The starting design was a 126-residue nanobody directed at a D-isomer specific 2-hydroxyacid dehydrogenase catalytic domain-containing protein from Thermoprotei, possibly just one domain of it. None of these binders was made or assayed; structures and outcomes alike were computed.

Target: MIRVLITDKVHQSLIEVLEKNGFRVDYKPGIEASKLMKIIGEYDAIVVRSRTKVTREIIEAAKKLKLIARAGIGLDNIDLVAAR

Starting design: DVQLVESGGGLVQAGGSLRLSCAASGFTFSDYYMYWGRQAPGKGREWVSGIDEDGDETAYASSVKGRFTISRDNAKNTLYLQMNNLKPEDTALYYCVKIPAFGGVVLILVRAFDYWGQGTQVTVSS

The predicted pose of the binder on its target:
Amino acid sequence: MIRVLITDKVHQSLIEVLEKNGFRVDYKPGIEASKLMKIIGEYDAIVVRSRTKVTREIIEAAKKLKLIARAGIGLDNIDLVAAR
Amino acid sequence: DVQLVESGGGLVQAGGSLRLSCAASGFTFSDYYMYWGRQAPGKGREWVSGIDEDGDETAYASSVKGRFTISRDNAKNTLYLQMNNLKPEDTALYYCVKIPAFGGVVLILVRAFDYWGQGTQVTVSS
């Protein structure tokens, strides 16, 4: 089962769509970077807005992560080179 | 198939301006968010600016806000970056990047093959 972590506040409809399509969703808005580092290795996808910093360190800890979904156009919070 | 070809780089004095272009082919340009990234000598690549399918929304790295303007011409399959008030720190190889987006959500594949252009060199002398 694909596991999705949501780390920022999103509309409930996103959670409902993901669950309807068979994803397991863990909704943890406001999770701190230290806790995120500890758990991110369990997830296939992360959903963020602007708050969560998806740094090189986070991506390196995210051993099975395949997708970063960023709600909105800005990418200041995501290390695109590390995600490559 | 997919090609992204950057141009418009060059040597310019600090305080100067350049306009970069990225010619896109091999995909439906108007379906994609487009981004500029750059790589400075001895440093990793960083994103610079992004623009949605129609040009209605744009975003900028904090280091370039107020100085750079991203735009696109979907009829010409071309992405642009107007760079004003250039600084030596802006010296880099500049690339355009296509990134899938759906419903306002940008989808970044981790550890997967991406399409980046060959880049165009911008050198800002002091």

Numbering is sequential along each chain, not by an antibody scheme. The binder's CDR3 lay along a target strand, with Gly104, Val106, Ile108 and Val110 making backbone hydrogen bonds to target Gly72, Arg70, Ile68 and Lys66, respectively. Binder Tyr33, Tyr35, Trp47, Glu57 and Ala59 gathered around the target loop from Ile73 to Asp76, while binder Arg45 and Trp116 met target Val81 and Arg84. Each trial mutated the baseline, the best binder so far.

## Trial 1

Tyr35 to Phe in CDR1 came with Asp52 to Tyr and Glu57 to Met in CDR2, and Gly104 to Ala. Tyr35 had touched target Leu75 and hydrogen-bonded to the Ile73 backbone, Glu57 and marginally Asp52 had met Ile73, and Gly104 had paired with Gly72. When these mutations were modeled, the complex was greatly destabilized. No reliable pose emerged, and no single cause could be identified.

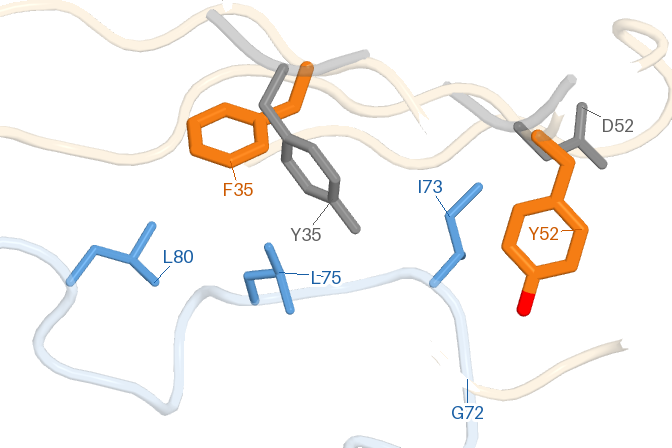
Tyr35 to Phe and Asp52 to Tyr near target Gly72, Ile73, Leu75 and Leu80, with old side chains gray, new ones orange and target residues blue. These views use one predicted model apiece and draw its polar contacts as dashes; a bond that most other predictions lack is treated as absent in the text.

## Trial 2

The mutations were Ile51 to Gly, Ile108 to Thr, Val110 to Ser and Ala112 to Asp. Ile108 had rested against target Ile78 and Leu80, and Val110 against Leu65 through Ile68 and Ala83; the others were peripheral. The predicted call: far worse. The binder could not be placed reliably, perhaps because polar side chains now faced a hydrophobic surface.

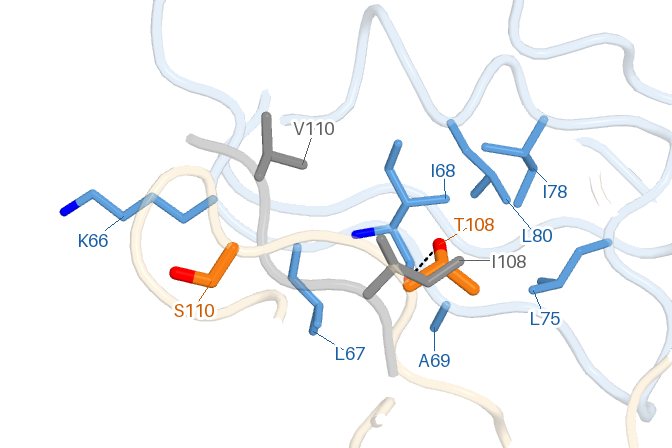
Ile108 to Thr and Val110 to Ser near target Leu67, Ile68 and Leu80.

## Trial 3

Thr58 to Lys accompanied Val105 to Phe and Val106 to Pro. Thr58 had grazed target Ile73, Val105 had touched Ala69, and Val106 had paired with Arg70. Against the baseline, predicted binding was far inferior. No trustworthy pose resulted. Proline lacks a backbone NH and may have disturbed strand pairing, though it was not isolated.

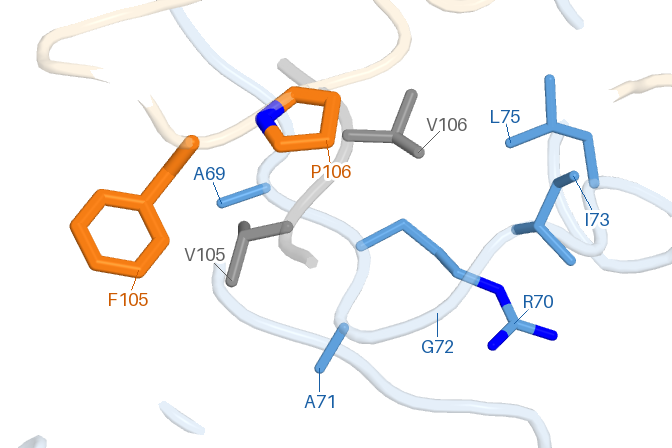
Val106 to Pro and Val105 to Phe, laid onto the baseline pose beside target Ala69 through Ile73.

## Trial 4

Asp114 to Thr altered a CDR3 residue that had only brushed target Arg84. The modeled complex was essentially unaffected, and the baseline stayed. Thr114 made no lasting contact, suggesting that the acid had contributed little here.

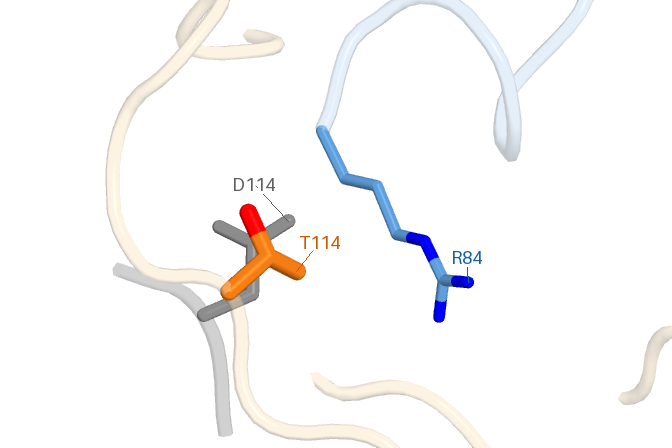
Asp114 to Thr near target Arg84.

## Trial 5

Leu109 to Arg changed a CDR3 residue in marginal contact with target Lys66, Leu67 and Ala83. The predicted call: better, making this the new baseline. Arg109 had the same faint contacts, which left the gain unexplained.

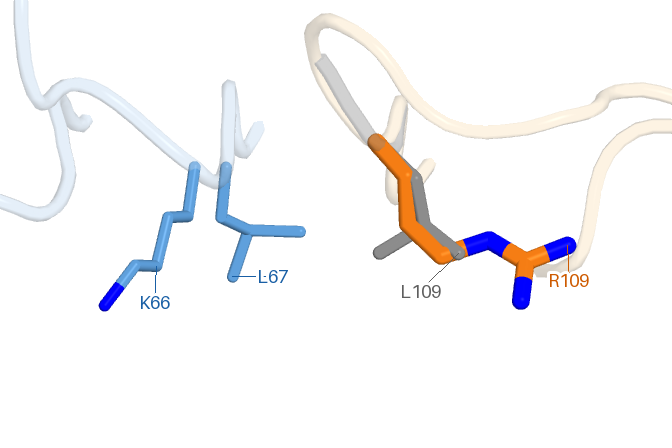
Leu109 to Arg beside target Lys66 and Leu67.

## Trial 6

Gly50 to Glu and Glu57 to Asp joined Leu107 to Pro and Ile108 to Thr. The CDR2 pair had skimmed target Ile73, Leu107 had lain against Leu67 and Ala69, and Ile108 against Ile78 and Leu80. Predicted binding was far inferior to the baseline's. The pose was uncertain; proline and threonine may have undermined the pairing strand and its hydrophobic face.

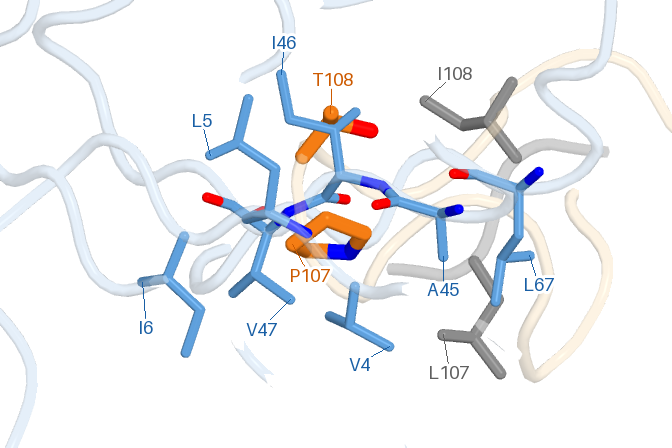
Ile108 to Thr and Leu107 to Pro, laid onto the baseline pose near target Ile46, Val47 and Leu67.

## Trial 7

Tyr35 to Trp replaced a ring that had touched target Ile73 and Leu75 and hydrogen-bonded to the Ile73 backbone. Modeling this mutation greatly destabilized the complex. No dependable pose remained, plausibly because the larger indole did not fit against the target loop.

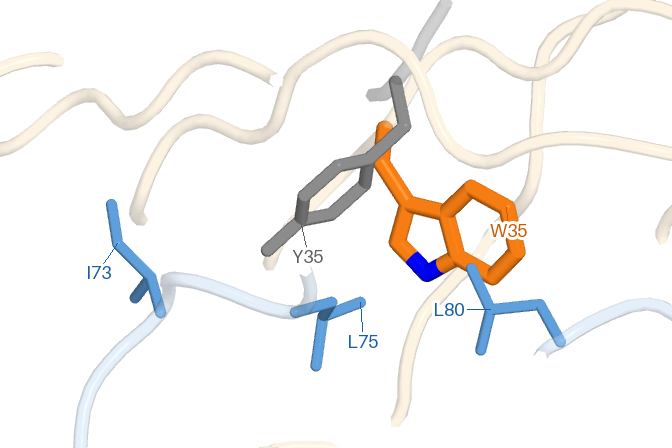
Tyr35 to Trp near target Ile73, Leu75 and Leu80.

## Trial 8

CDR3 received Ile99 to Leu, Val105 to Phe, Ala112 to Gly and Phe113 to Lys. Val105 had touched target Ala69 and Ala71, while the others had little or no contact. The predicted call: better, and all four were carried forward.

Phe105 extended to target Leu14, Val47 and Arg70, while Leu99 stayed marginal and Gly112 and Lys113 made no stable contact. The ring's wider hydrophobic coverage was a plausible reason, although it was not isolated and had not rescued trial 3.

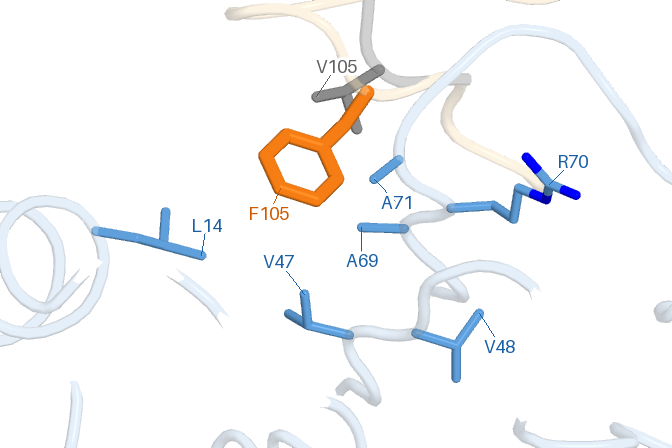
Val105 to Phe among target Leu14, Val47, Ala69 and Ala71.

## Trial 9

Leu107 to Ile, Ile108 to Thr and Arg109 to Gly came together. Leu107 had touched target Ala69, Ile108 had met Ile68 and Leu80, and Arg109 had been peripheral. Against the baseline, predicted binding was far inferior. Thr108 kept its partners and Ile107 added target Leu67, so contacts explained little. Threonine's polarity or glycine's flexibility may have been costly.

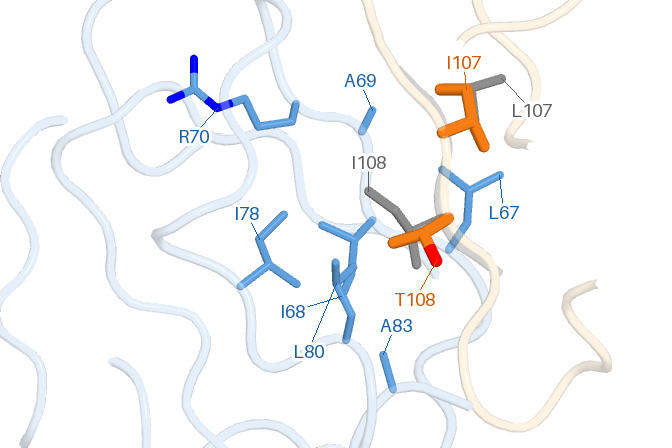
Ile108 to Thr and Leu107 to Ile near target Leu67, Ile68, Ala69 and Leu80.

## Trial 10

This trial combined Tyr35 to Phe, Gly104 to Asp, Arg111 to Ser and Asp114 to Tyr. Tyr35 had hydrogen-bonded to target Ile73, Gly104 to Gly72, and Arg111 to Ile59, Ala62 and Ala83; Asp114 had no stable partner. The modeled complex was greatly destabilized.

Phe35 lost Ile73, and Ser111 lost Ile59 and Ala62, despite new contacts from Tyr114 to target Leu80 and Arg84. Asp104 kept its backbone bond but may have strained a site suited to glycine. Blame could not be apportioned.

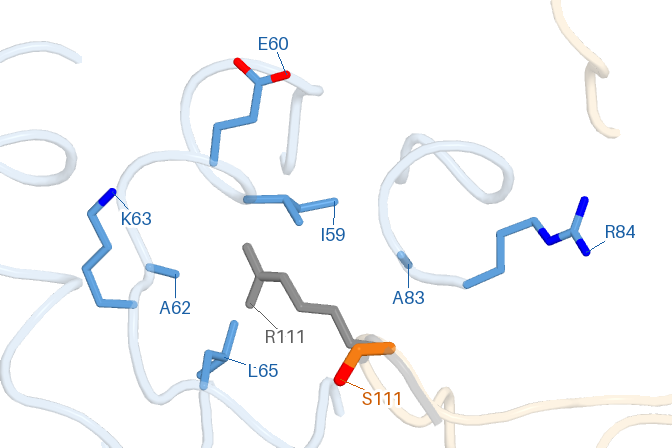
Arg111 to Ser near target Ile59, Ala62, Ala83 and Arg84.

## Trial 11

The mutations were Gly50 to Ile, Asp52 to Asn, Leu99 to Met and Leu107 to Gln. Asp52 and faintly Gly50 had met target Ile73, Leu99 had grazed Leu75, and Leu107 had touched Ala69. The predicted call: far worse. Ile50 settled against Ile73, but Asn52 loosened, binder Tyr35 lost that residue, and Gln107 left Ala69. Crowding at the loop or polarity on the strand could have been responsible.

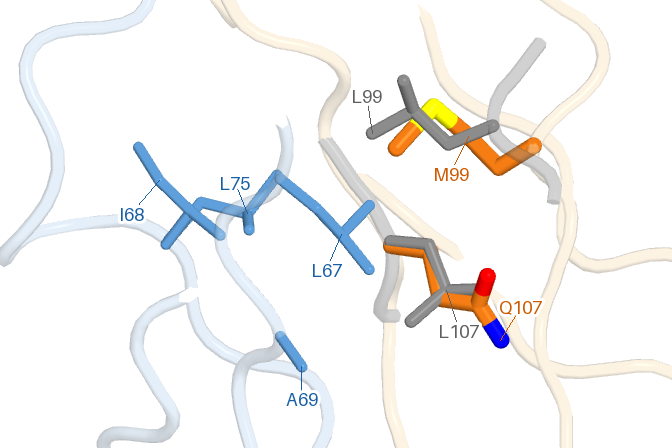
Leu107 to Gln and Leu99 to Met near target Leu67, Ala69 and Leu75.

## Trial 12

Asp56 to Ser changed a CDR2 residue without a steady target partner. Predicted binding was indistinguishable from the baseline's, and the mutation was not kept. Ser56 also stayed clear of the target, which probably explained the tolerance.

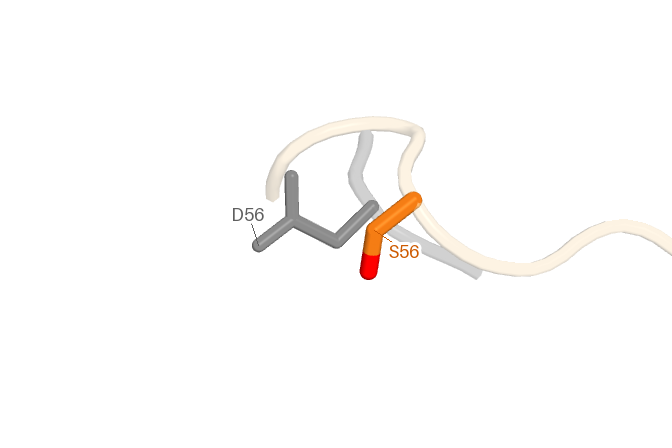
Asp56 to Ser, with no target residue close enough to draw.

## Trial 13

Glu53 to Asp accompanied Arg109 to Leu and Arg111 to Gly. Glu53 had been off the interface, Arg109 at its margin, and Arg111 hydrogen-bonded to the backbones of target Ile59, Ala62 and Ala83. When these were modeled, the complex was about as stable as before, and the baseline stayed.

Gly111 retained only the Ala83 bond, so the Arg111 side chain appeared dispensable. Undoing trial 5 had no evident cost in this combination.

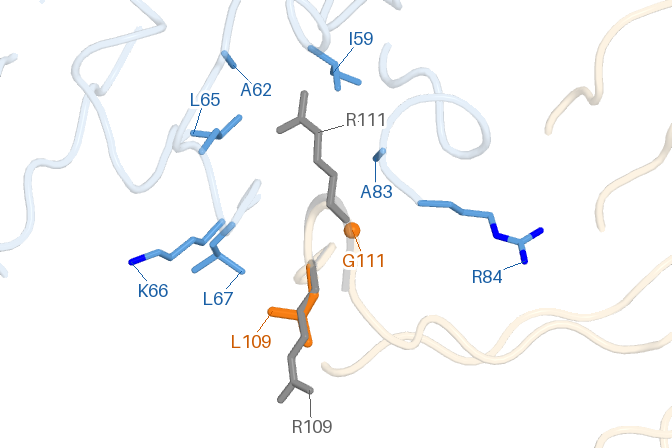
Arg111 to Gly and Arg109 to Leu near target Ile59, Ala62, Lys66 and Ala83.

## Trial 14

CDR2 received Asp54 to Gly, Asp56 to Ser and Thr58 to Tyr. Neither aspartate had held the target, and Thr58 had only brushed Ile73. The predicted call: better, and all three entered the baseline.

The new residues added no direct contact. However, binder Tyr33 took over the hydrogen bond to target Ile73 from Tyr35 and reached Leu75, while Tyr35 gained Leu80. The benefit may therefore have been indirect.

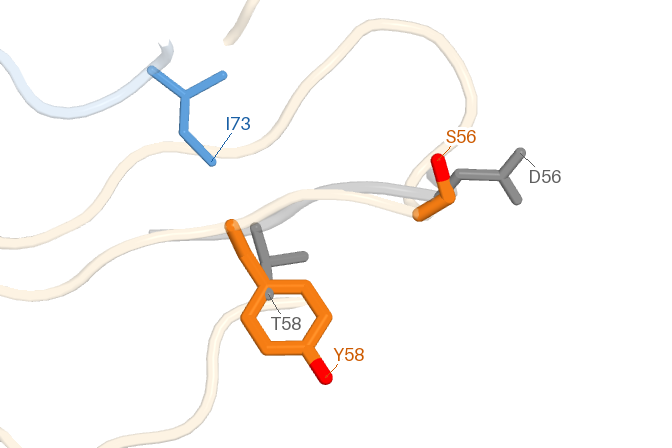
Thr58 to Tyr and Asp56 to Ser near target Ile73.

## Trial 15

Val106 to Pro was combined with Arg109 to Leu and Arg111 to Gly. Val106 had paired with target Arg70 and touched Leu75, Arg109 had been marginal, and Arg111 had bonded to Ile59, Ala62 and Ala83. Against the baseline, predicted binding was far inferior.

Pro106 kept a backbone bond to Arg70, but binder Gly104 lost target Gly72 and Phe105 lost Ala69. Since the other mutations had been tolerated in trial 13, distortion by proline was the likeliest cause.

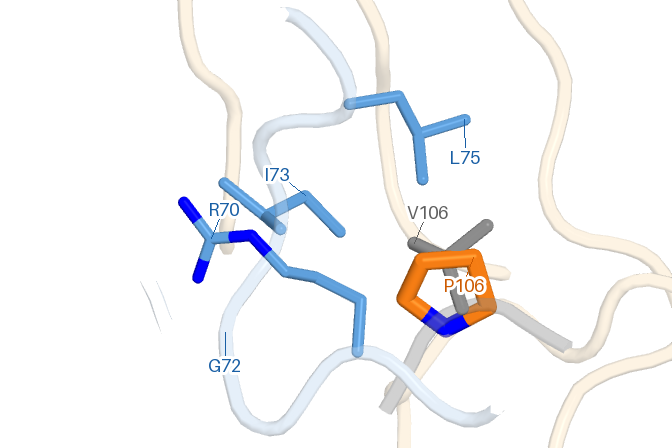
Val106 to Pro beside target Arg70, Gly72 and Leu75.

## Trial 16

Val110 to Asp replaced a residue nestled against target Leu65 through Ile68 and backbone-bonded to Lys66. When it was modeled, the complex was greatly destabilized. Asp110 lost that bond and kept only glancing contacts, and binder Tyr33 lost its hold on the target loop. Burying a charge at this hydrophobic site was probably too costly.

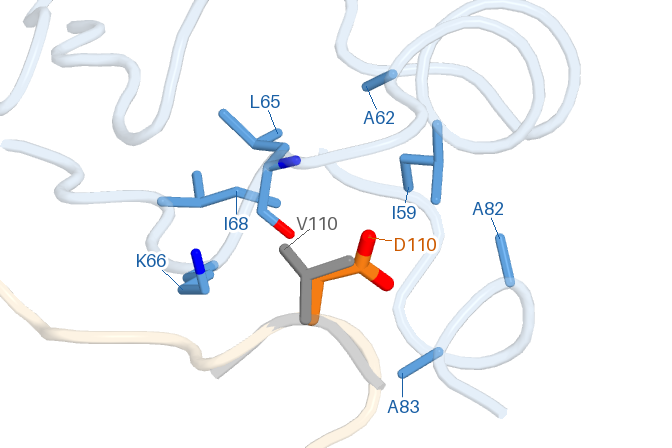
Val110 to Asp near target Leu65, Lys66 and Ile68.

## The final design

The best design came from trial 14 and carried Asp54 to Gly, Asp56 to Ser, Thr58 to Tyr, Ile99 to Leu, Val105 to Phe, Leu109 to Arg, Ala112 to Gly and Phe113 to Lys. Its predicted binding was far better than the starting design's, with a confidently modeled interface.

Final design: DVQLVESGGGLVQAGGSLRLSCAASGFTFSDYYMYWGRQAPGKGREWVSGIDEGGSEYAYASSVKGRFTISRDNAKNTLYLQMNNLKPEDTALYYCVKLPAFGGFVLIRVRGKDYWGQGTQVTVSS

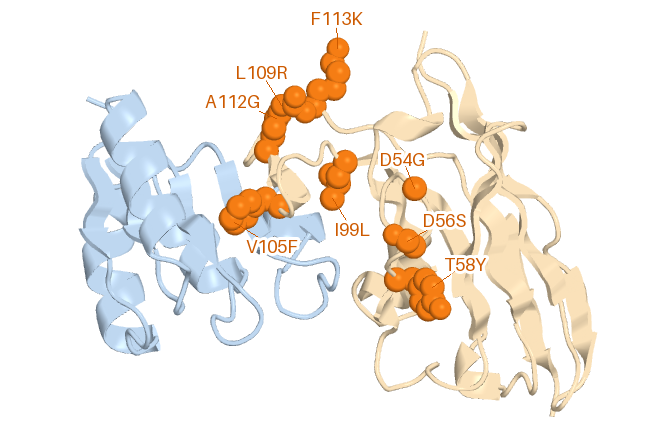
The final complex, with the target pale blue, the binder pale orange and side chains that differ from the start as orange spheres.

The predictions favored a CDR3 whose backbone paired along target Lys66 to Gly72, with Gly104 at one end and hydrophobic side chains following. Binder Phe105 reached toward target Leu14, Leu107 covered Ala69, Ile108 met Ile68 and Leu80, and Val110 sat against Leu65 through Ile68. They also favored aromatic coverage of the target's Ile73 to Leu75 loop by binder Tyr33, Tyr35 and Trp47. Binder positions 56, 109, 111 and 114 tolerated substitution, although Asp114 formed a salt bridge with target Arg84 in the final model.

The clearest things to avoid, each predicted from a single mutation, were Trp at binder position 35 and Asp at 110. Proline at 106 or 107, polar residues at 107, 108 or 110, Phe at 35 and any replacement of Gly104 also appeared only in variants predicted to be far worse, though always alongside other mutations.